The target, a WXG100 family type VII secretion target from Micromonosporaceae: MPFIGMDPESAKALAAKMSKTAETINQAVAQLTSAVDGVNWKGPDAERFKQEWKSNCVPAVKKVAEVLTSNGAKLNKEADEQVNTSK

The starting binder, an antibody Fv with heavy and light chains: VH: EVQLVQSGAEVKKPGASVKVSCKASGYTFTSHSISWVRQAPGQRLEWMGYIWYFDGEAKYNEKFTGRVTITRDTSASTAYMELSSLRSEDTAVYYCARDDVDIDQIASYYLGYWGQGTLVTVSS VL: DIQMTQSPSSLSASVGDRVTITCRASQDIFGWLNWYQQKPGKAPKLLLYYADRLASGVPSRFSGSGSGTDYTLTISSLQPEDFATYFCQQGFVSPKTFGGGTKVEIK

A model of the two together, with the target as the first chain:
Amino acid sequence: MPFIGMDPESAKALAAKMSKTAETINQAVAQLTSAVDGVNWKGPDAERFKQEWKSNCVPAVKKVAEVLTSNGAKLNKEADEQVNTSK
Amino acid sequence: EVQLVQSGAEVKKPGASVKVSCKASGYTFTSHSISWVRQAPGQRLEWMGYIWYFDGEAKYNEKFTGRVTITRDTSASTAYMELSSLRSEDTAVYYCARDDVDIDQIASYYLGYWGQGTLVTVSS
Amino acid sequence: DIQMTQSPSSLSASVGDRVTITCRASQDIFGWLNWYQQKPGKAPKLLLYYADRLASGVPSRFSGSGSGTDYTLTISSLQPEDFATYFCQQGFVSPKTFGGGTKVEIK
């Protein structure tokens, strides 16, 4: 990675943090989805909120997690390539 | 080629501990996490936990809380799984597997390479 | 934990048959569904990941589909070497749980 702008060890640390953050986000989505589905809240307002959670909130948060996972893995690979090229 | 080679079969008594090793070769050991999975006779595969590639911290399936310890020795390219307070229902084949991700398509994780398995028999 | 329910638990089919195996998650796993093949006495082998992506070296007669909670593995023309047990696994959250397996027997 000829222009990552940081040393390979710092790049790998950032990549690891991005990947770990994505895992944390996925775990939070699963936990909150279970909690929302299990809450003792009835009626049209409750059903509207549950639908909003599943249809809008979850996809938005999941997209962030996917971006972090993909770019974290890419940054990690590019940092490894930079170390190997410099040897 | 990527290889994961596990230690040999073990026979243990209830209450004992077992430590299974998994030696990796063919890749940079610290570039991938290692998961541990077991399979009791006639049962499904059961994910036990993993050791994170970056700093060596482990995460466990809560089913095994307090009994399983996953560690590694980066200088020997080897991961370990230790299960304590063994019971007869712990009789199973124990596998290590490398966590992989496909960054060119969709960044999703899967178990791309597996060890040959280690049979642990717990009998009184 | 996300529970994975696989059906059928076993099936018998003839060489050349089309075989389908289903896997259902207890909540949305957003396509993070892997399939493995396991032959007697051997470790599992990855077949598909992310629901429909073929792993390297896997024959094109294997295919996957699905989204949300419902996923399917299809073998378009069963071969003698396809006698095995097939497992799904969700890769979305820890613990990365597996289905109960489907044993495919050749008649």

The site lies on the target's helices, and residues are numbered sequentially along each chain. At the start, heavy W52, Y53 and F54 gather around target A16, and heavy Y50 hydrogen-bonds to target E23. Heavy I103, A107 and Y109, in CDR-H3, lie along the stretch from target T69 to K77. Light Q27, F92, V93 and S94 meet the stretch from target N26 to S34, while light F30 rests against target V29, V58 and K62.

All structures and outcomes here come from computation, not from experiment.

## Step 1: light 93

Might the light V93Y variant be expected to bind the target more poorly?

Yes, far poorer binding is expected. Light V93 fits against target N26, Q27 and A30, and with tyrosine there the complex cannot be modelled reliably. The ring is probably too large for the space. The starting design stays.

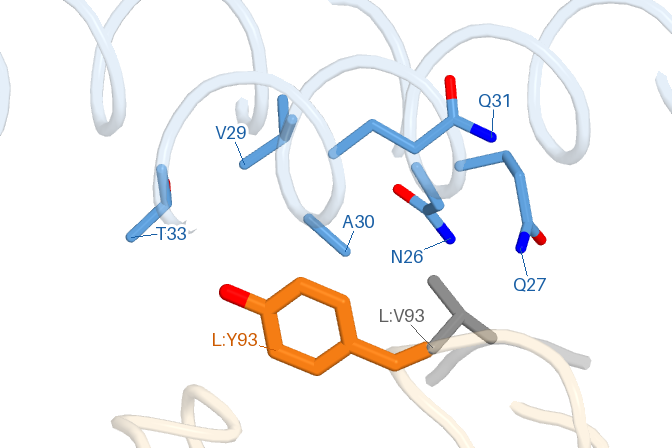
Light V93Y laid onto the earlier design's pose near target N26, Q27 and A30, with the old side chain gray, the new one orange and target residues blue. Here and below, any dashes link polar atoms that lie close in one sampled model; the text counts only contacts that most of the models share.

## Step 2: heavy 107

Would heavy A107D tighten or loosen the grip on the target?

Loosen it, by prediction. Alanine sits against target T69 and S70, whereas aspartate only grazes T69. A larger, charged group seems ill suited to lying so close to the helix. Although heavy I106 gains contact with target E66, the change is dropped.

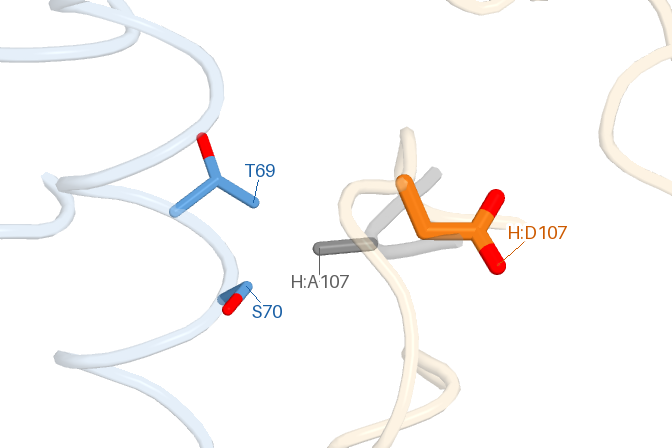
Heavy A107D beside target T69 and S70.

## Step 3: heavy 103, light 30

Does heavy I103V/light F30D improve or worsen binding?

It worsens predicted binding, so neither change is kept. Heavy V103 retains isoleucine's contacts with target A73 and K77 and adds K74. Light D30 loses the ring's contacts with target V29 and V58 and puts a negative charge near target E66. Repulsion is a plausible cost, despite a new salt bridge from light D28 to target K62, but this pair cannot separate the two changes.

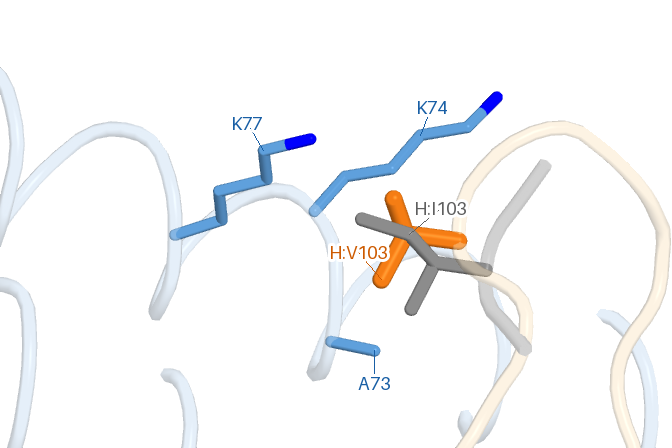
Heavy I103V with target A73, K74 and K77.

## Step 4: heavy 54, light 30

Is heavy F54Y/light F30L worse at binding than the best design so far?

No, it is predicted to be better, and both changes carry forward. Heavy Y54 keeps target A13 and A16 and also reaches K12. Light L30 gives up target V29 but stays against V58 and K62, adding a backbone hydrogen bond to K62. Elsewhere, heavy S31 gains hydrogen bonds to target N76 and D80. Either change could account for the improvement.

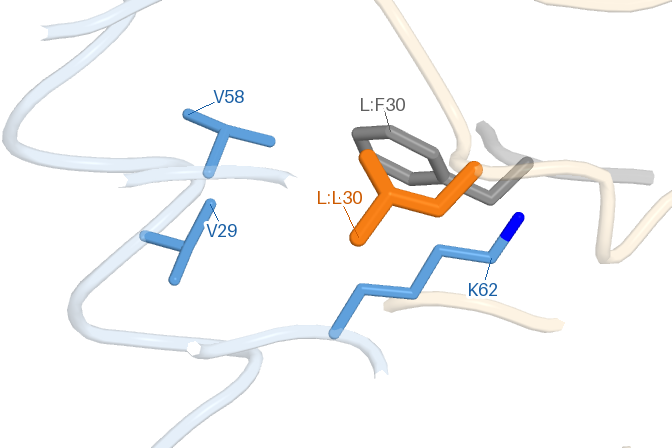
Light F30L with target V29, V58 and K62.

## Step 5: heavy 53

What happens to binding with heavy Y53W?

It is computed to improve, and the change is kept. In the best design so far, heavy Y53 hydrogen-bonds to target S19 and touches N76. Tryptophan loses that bond but keeps N76 and spreads over target K12, A15 and A16. Small alanines leave room for a broad ring, and covering them probably outweighs the lost bond.

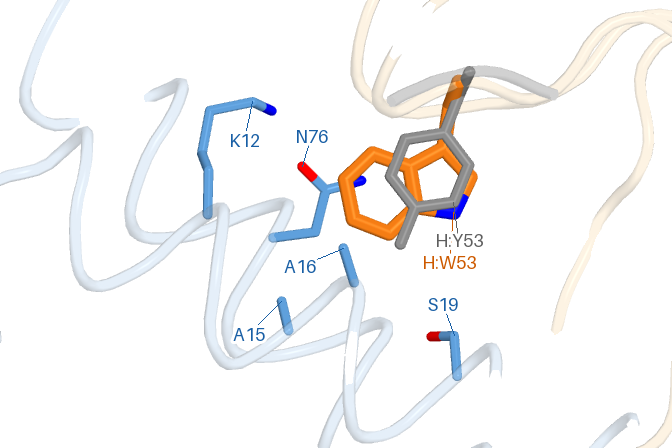
Heavy Y53W among target K12, A15, A16, S19 and N76.

## Step 6: heavy 31

Weaker or stronger: the binder with heavy S31L?

Neither, in the prediction. The backbone hydrogen bond to target N76 survives. Leucine trades serine's bond to target D80 for packing against N76 and D80, while heavy T28 takes up a bond to D80. The exchange appears even, and serine stays.

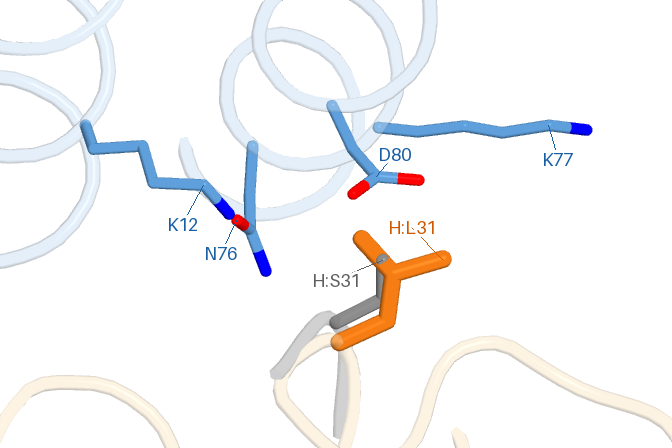
Heavy S31L near target K12, N76, K77 and D80.

## Step 7: light 30

Might light L30D be expected to bind more poorly?

Yes, poorer binding is expected, so leucine remains. Aspartate still touches target K62 but loses the backbone bond to it and the contact with target V58. It also sits near the like charge of target E66, and light Y50 loses its hydrogen bonds to target K62 and E66. Made alone, the change suggests that an acid is unwelcome here, even with light D28 again pairing with target K62.

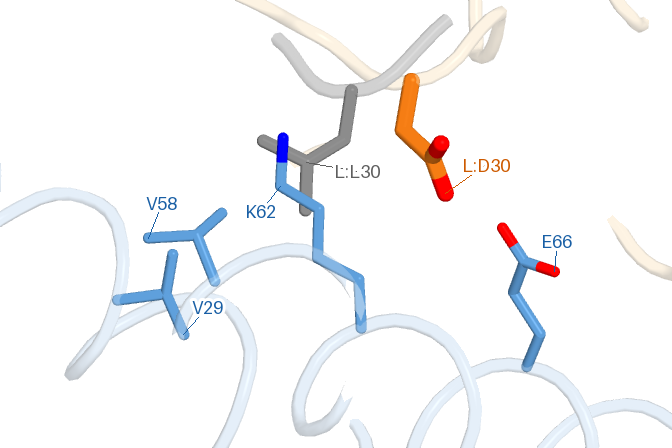
Light L30D with target V29, V58, K62 and E66.

## Step 8: heavy 107, light 92

Would heavy A107K/light F92L tighten or loosen the grip?

The modelled grip loosens, and the pair is set aside. Heavy K107 only brushes target E66, T69 and S70, losing alanine's close fit. Light F92 lies across target N26, V29 and A30 with a backbone hydrogen bond to N26, and leucine keeps only the packing against N26. Both losses may contribute.

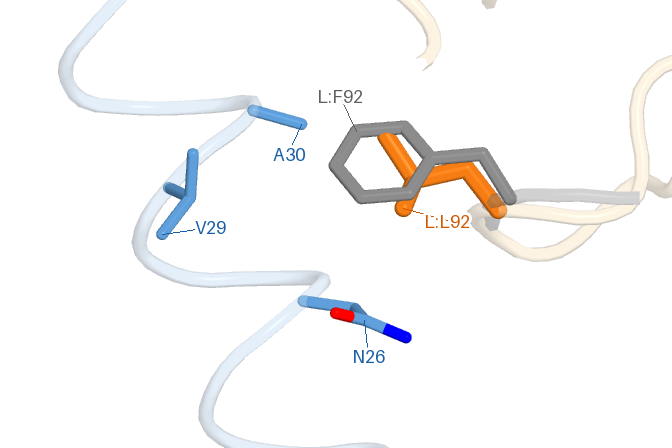
Light F92L beside target N26, V29 and A30.

## Step 9: heavy 107, light 30

Does heavy A107L/light L30K improve or worsen binding?

It worsens predicted binding greatly and is discarded. No reliable model of the complex emerges, so there are no new contacts to explain the result. Leucine may crowd target T69 and S70 where heavy A107 fits, and lysine at light 30 would bring a positive charge toward target K62.

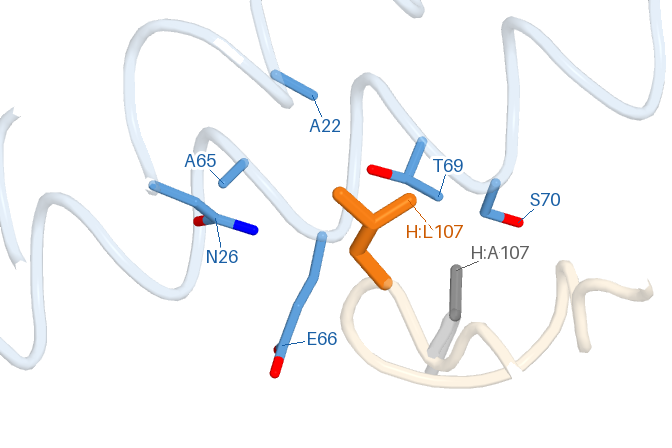
Heavy A107L laid onto the earlier design's pose, near target A65, E66, T69 and S70.

## Step 10: heavy 50, light 92

Is heavy Y50W/light F92L worse at binding than the best design so far?

Yes, it is computed to be worse, and neither change is kept. Without tyrosine's hydroxyl, heavy W50 loses the hydrogen bond to target E23 and finds no lasting contact. Light L92 again lets go of target V29 and A30 and the backbone bond to N26. A new salt bridge from heavy E57 to target K20 apparently cannot compensate.

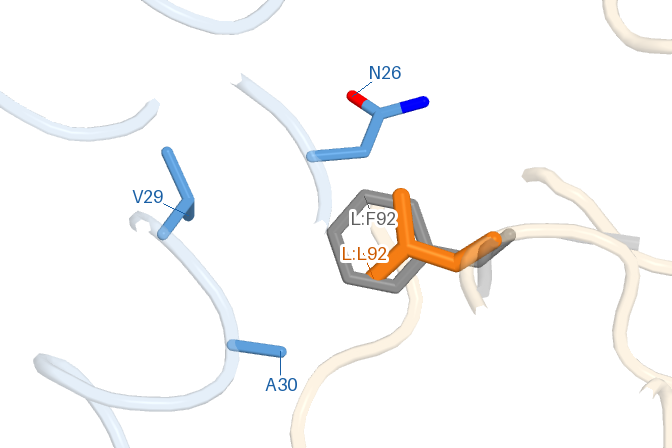
Light F92L with target N26, V29 and A30.

## Step 11: heavy 109, light 30

What happens to binding with heavy Y109W/light L30V?

Predicted binding is roughly unchanged, and the best design so far stands. Heavy W109 loses tyrosine's contact with target T69. Light V30 no longer reaches target V58 but keeps its packing and backbone bond with K62. This suggests that aspartate's cost at light 30 involves more than losing target V58.

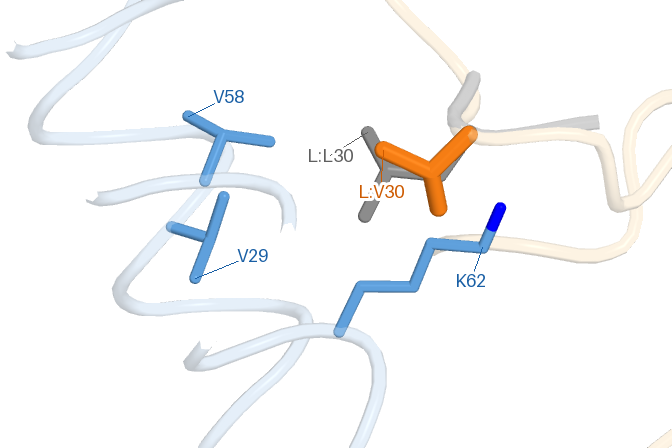
Light L30V near target V29, V58 and K62.

## Step 12: heavy 50 and 103

Weaker or stronger: the binder with heavy Y50R/I103R?

Neither, as modelled, so the pair is not adopted. Heavy R50 turns the hydrogen bond with target E23 into a salt bridge but lies near positively charged target K20. Heavy R103 packs along target A73, K74 and K77, but loses a backbone bond to S70 and approaches the charge of K77. Attraction and repulsion may roughly cancel.

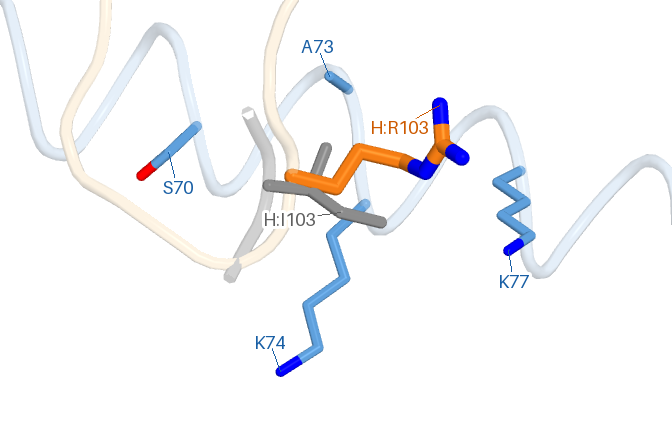
Heavy I103R with target S70, A73, K74 and K77.

## Step 13: heavy 54 and 109

Might heavy Y54F/Y109W be expected to bind more poorly?

No, similar binding is expected, and both tyrosines stay. Heavy F54 covers target K12, A13 and A16 just as tyrosine does, while heavy W109 again loses target T69. The hydroxyl at heavy 54 looks dispensable, which hints that light F30L matters more in step 4, though that change is not isolated.

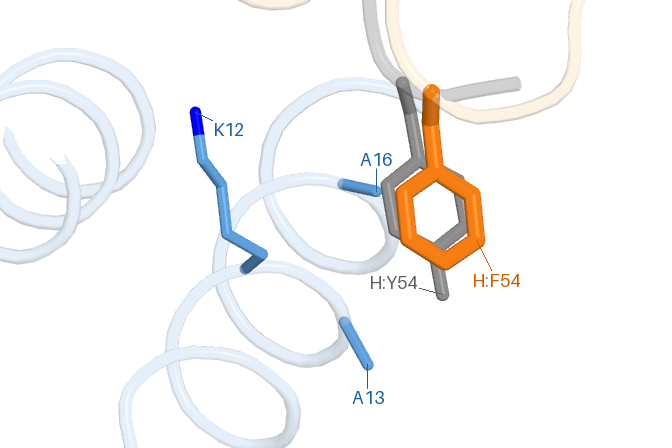
Heavy Y54F beside target K12, A13 and A16.

## Step 14: light 27 and 92

Would light Q27F/F92I tighten or loosen the grip?

It is predicted to loosen it greatly, and both changes are dropped. Light F27 only skims target A30, where glutamine rests. Light I92 touches target N26 but loses the backbone bond and the reach to V29 and A30, and light V93 also slips off target A30. Isoleucine, branched close to the backbone, may be a poor substitute for a flat ring, although either change could contribute.

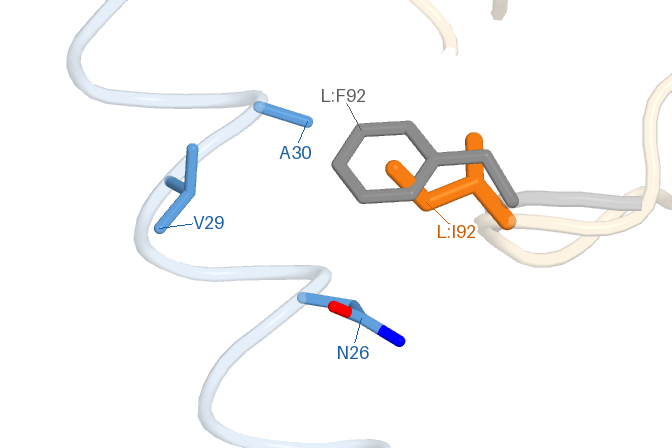
Light F92I with target N26, V29 and A30.

## Step 15: heavy 106 and 107

Does heavy I106P/A107G improve or worsen binding?

It improves computed binding, and both changes carry forward. Heavy P106 keeps isoleucine's contact with target E66. Heavy G107 replaces alanine's packing with a backbone hydrogen bond to target S70, and heavy D102 and Q105 gain backbone bonds to the same serine. Light Y50 also settles against target E66. Proline restricts the loop and glycine removes a side chain, which together may let the backbone approach the helix. Neither earns the credit alone.

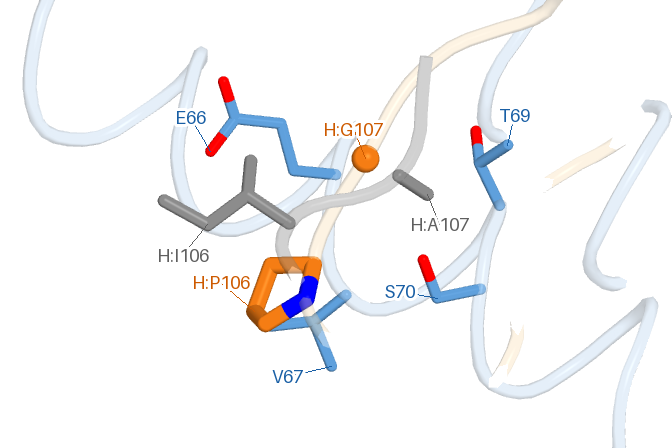
Heavy I106P/A107G with target E66, V67, T69 and S70.

## Step 16: heavy 102, light 92

Is heavy D102Q/light F92I worse at binding than the best design so far?

Yes, far worse by prediction, so it is rejected. Heavy Q102 preserves the backbone bond to target S70. Light I92 again loses target V29, A30 and the backbone bond to N26, while light W32 leaves target T69 and bonds to E66. Light F92I is the likelier cause, being shared with step 14, but it is not tested alone.

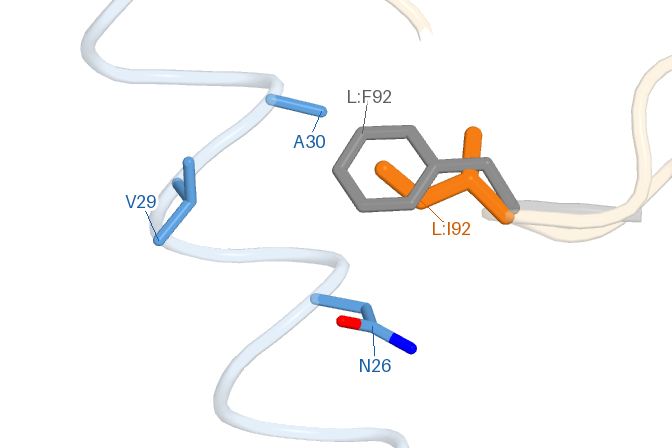
Light F92I beside target N26, V29 and A30.

## Step 17: heavy 109

What happens to binding with heavy Y109W alone?

Very little, according to the prediction, and tyrosine stays. Tryptophan gives up the contact with target T69. Elsewhere, light L30 loses its backbone bond to target K62 and heavy S31 gains a hydrogen bond to target K12. Tyrosine's packing here seems to contribute little.

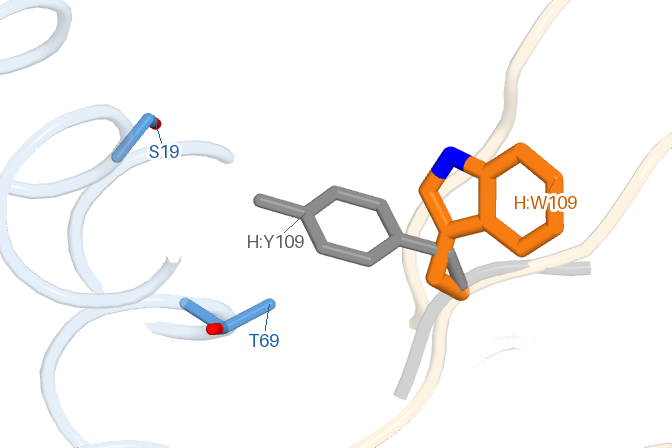
Heavy Y109W near target S19 and T69.

## Step 18: heavy 105 and 109

Weaker or stronger: the binder with heavy Q105Y/Y109P?

Neither is expected, and the pair is not kept. Heavy Y105 retains the backbone bond to target S70, which needs no particular side chain. Heavy P109 hardly reaches target T69, light W32 loses that residue, and heavy G107 loses its bond to target S70. The contacts do not explain why these losses cost so little.

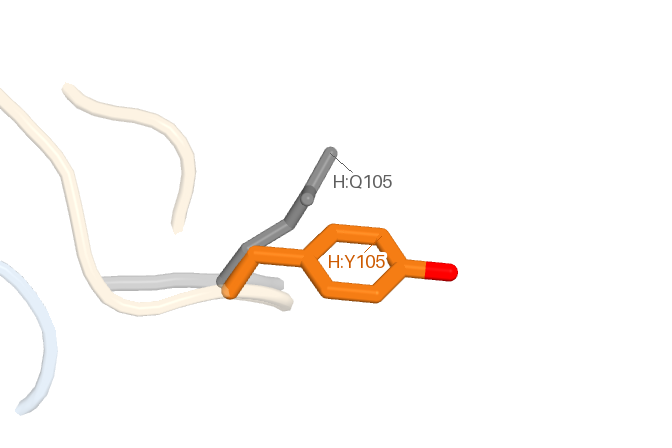
Heavy Q105Y, with no target residue close enough to be drawn.

## The best design

The best design overall comes from step 15. It carries heavy Y53W/F54Y/I106P/A107G and light F30L, has a confidently modelled interface, and is predicted to bind far better than the start.

Its sequence: VH: EVQLVQSGAEVKKPGASVKVSCKASGYTFTSHSISWVRQAPGQRLEWMGYIWWYDGEAKYNEKFTGRVTITRDTSASTAYMELSSLRSEDTAVYYCARDDVDIDQPGSYYLGYWGQGTLVTVSS VL: DIQMTQSPSSLSASVGDRVTITCRASQDILGWLNWYQQKPGKAPKLLLYYADRLASGVPSRFSGSGSGTDYTLTISSLQPEDFATYFCQQGFVSPKTFGGGTKVEIK

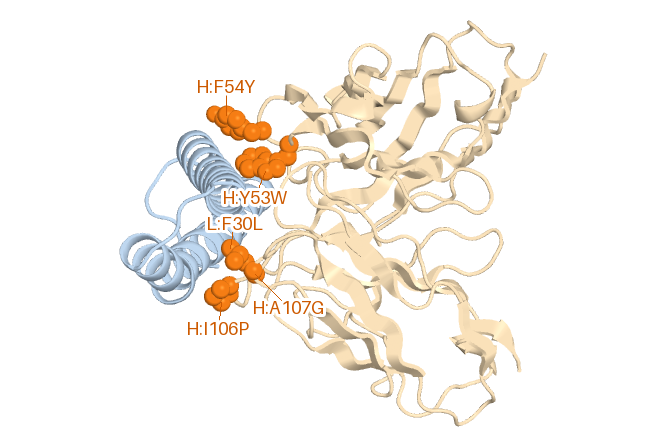
The whole final complex, with the target pale blue, the binder pale orange and side chains that differ from the start as orange spheres.

## What this target wants from a binder

The predictions favor aromatic rings at heavy 52 to 54 over the alanine-rich patch around target A16, especially tryptophan at heavy 53. Either tyrosine or phenylalanine appears to serve at heavy 54. Against target N26, V29 and A30, they favor phenylalanine at light 92 beside a compact valine at light 93. Near target K62, they favor a modest hydrophobic residue at light 30, such as leucine or valine.

Along target E66 to S70, loop shape seems to matter most, with heavy P106 and G107 together supporting backbone hydrogen bonds to target S70. Heavy 31, 105 and 109 look more tolerant. At heavy 50, the variants that hold their predicted binding keep a polar partner for target E23.

The predictions argue against tyrosine at light 93 and aspartate at light 30 or heavy 107. From paired changes, they also discourage leucine or isoleucine at light 92 and long side chains at heavy 107. Adding arginines beside the target's lysines brings no predicted gain, even when a salt bridge forms.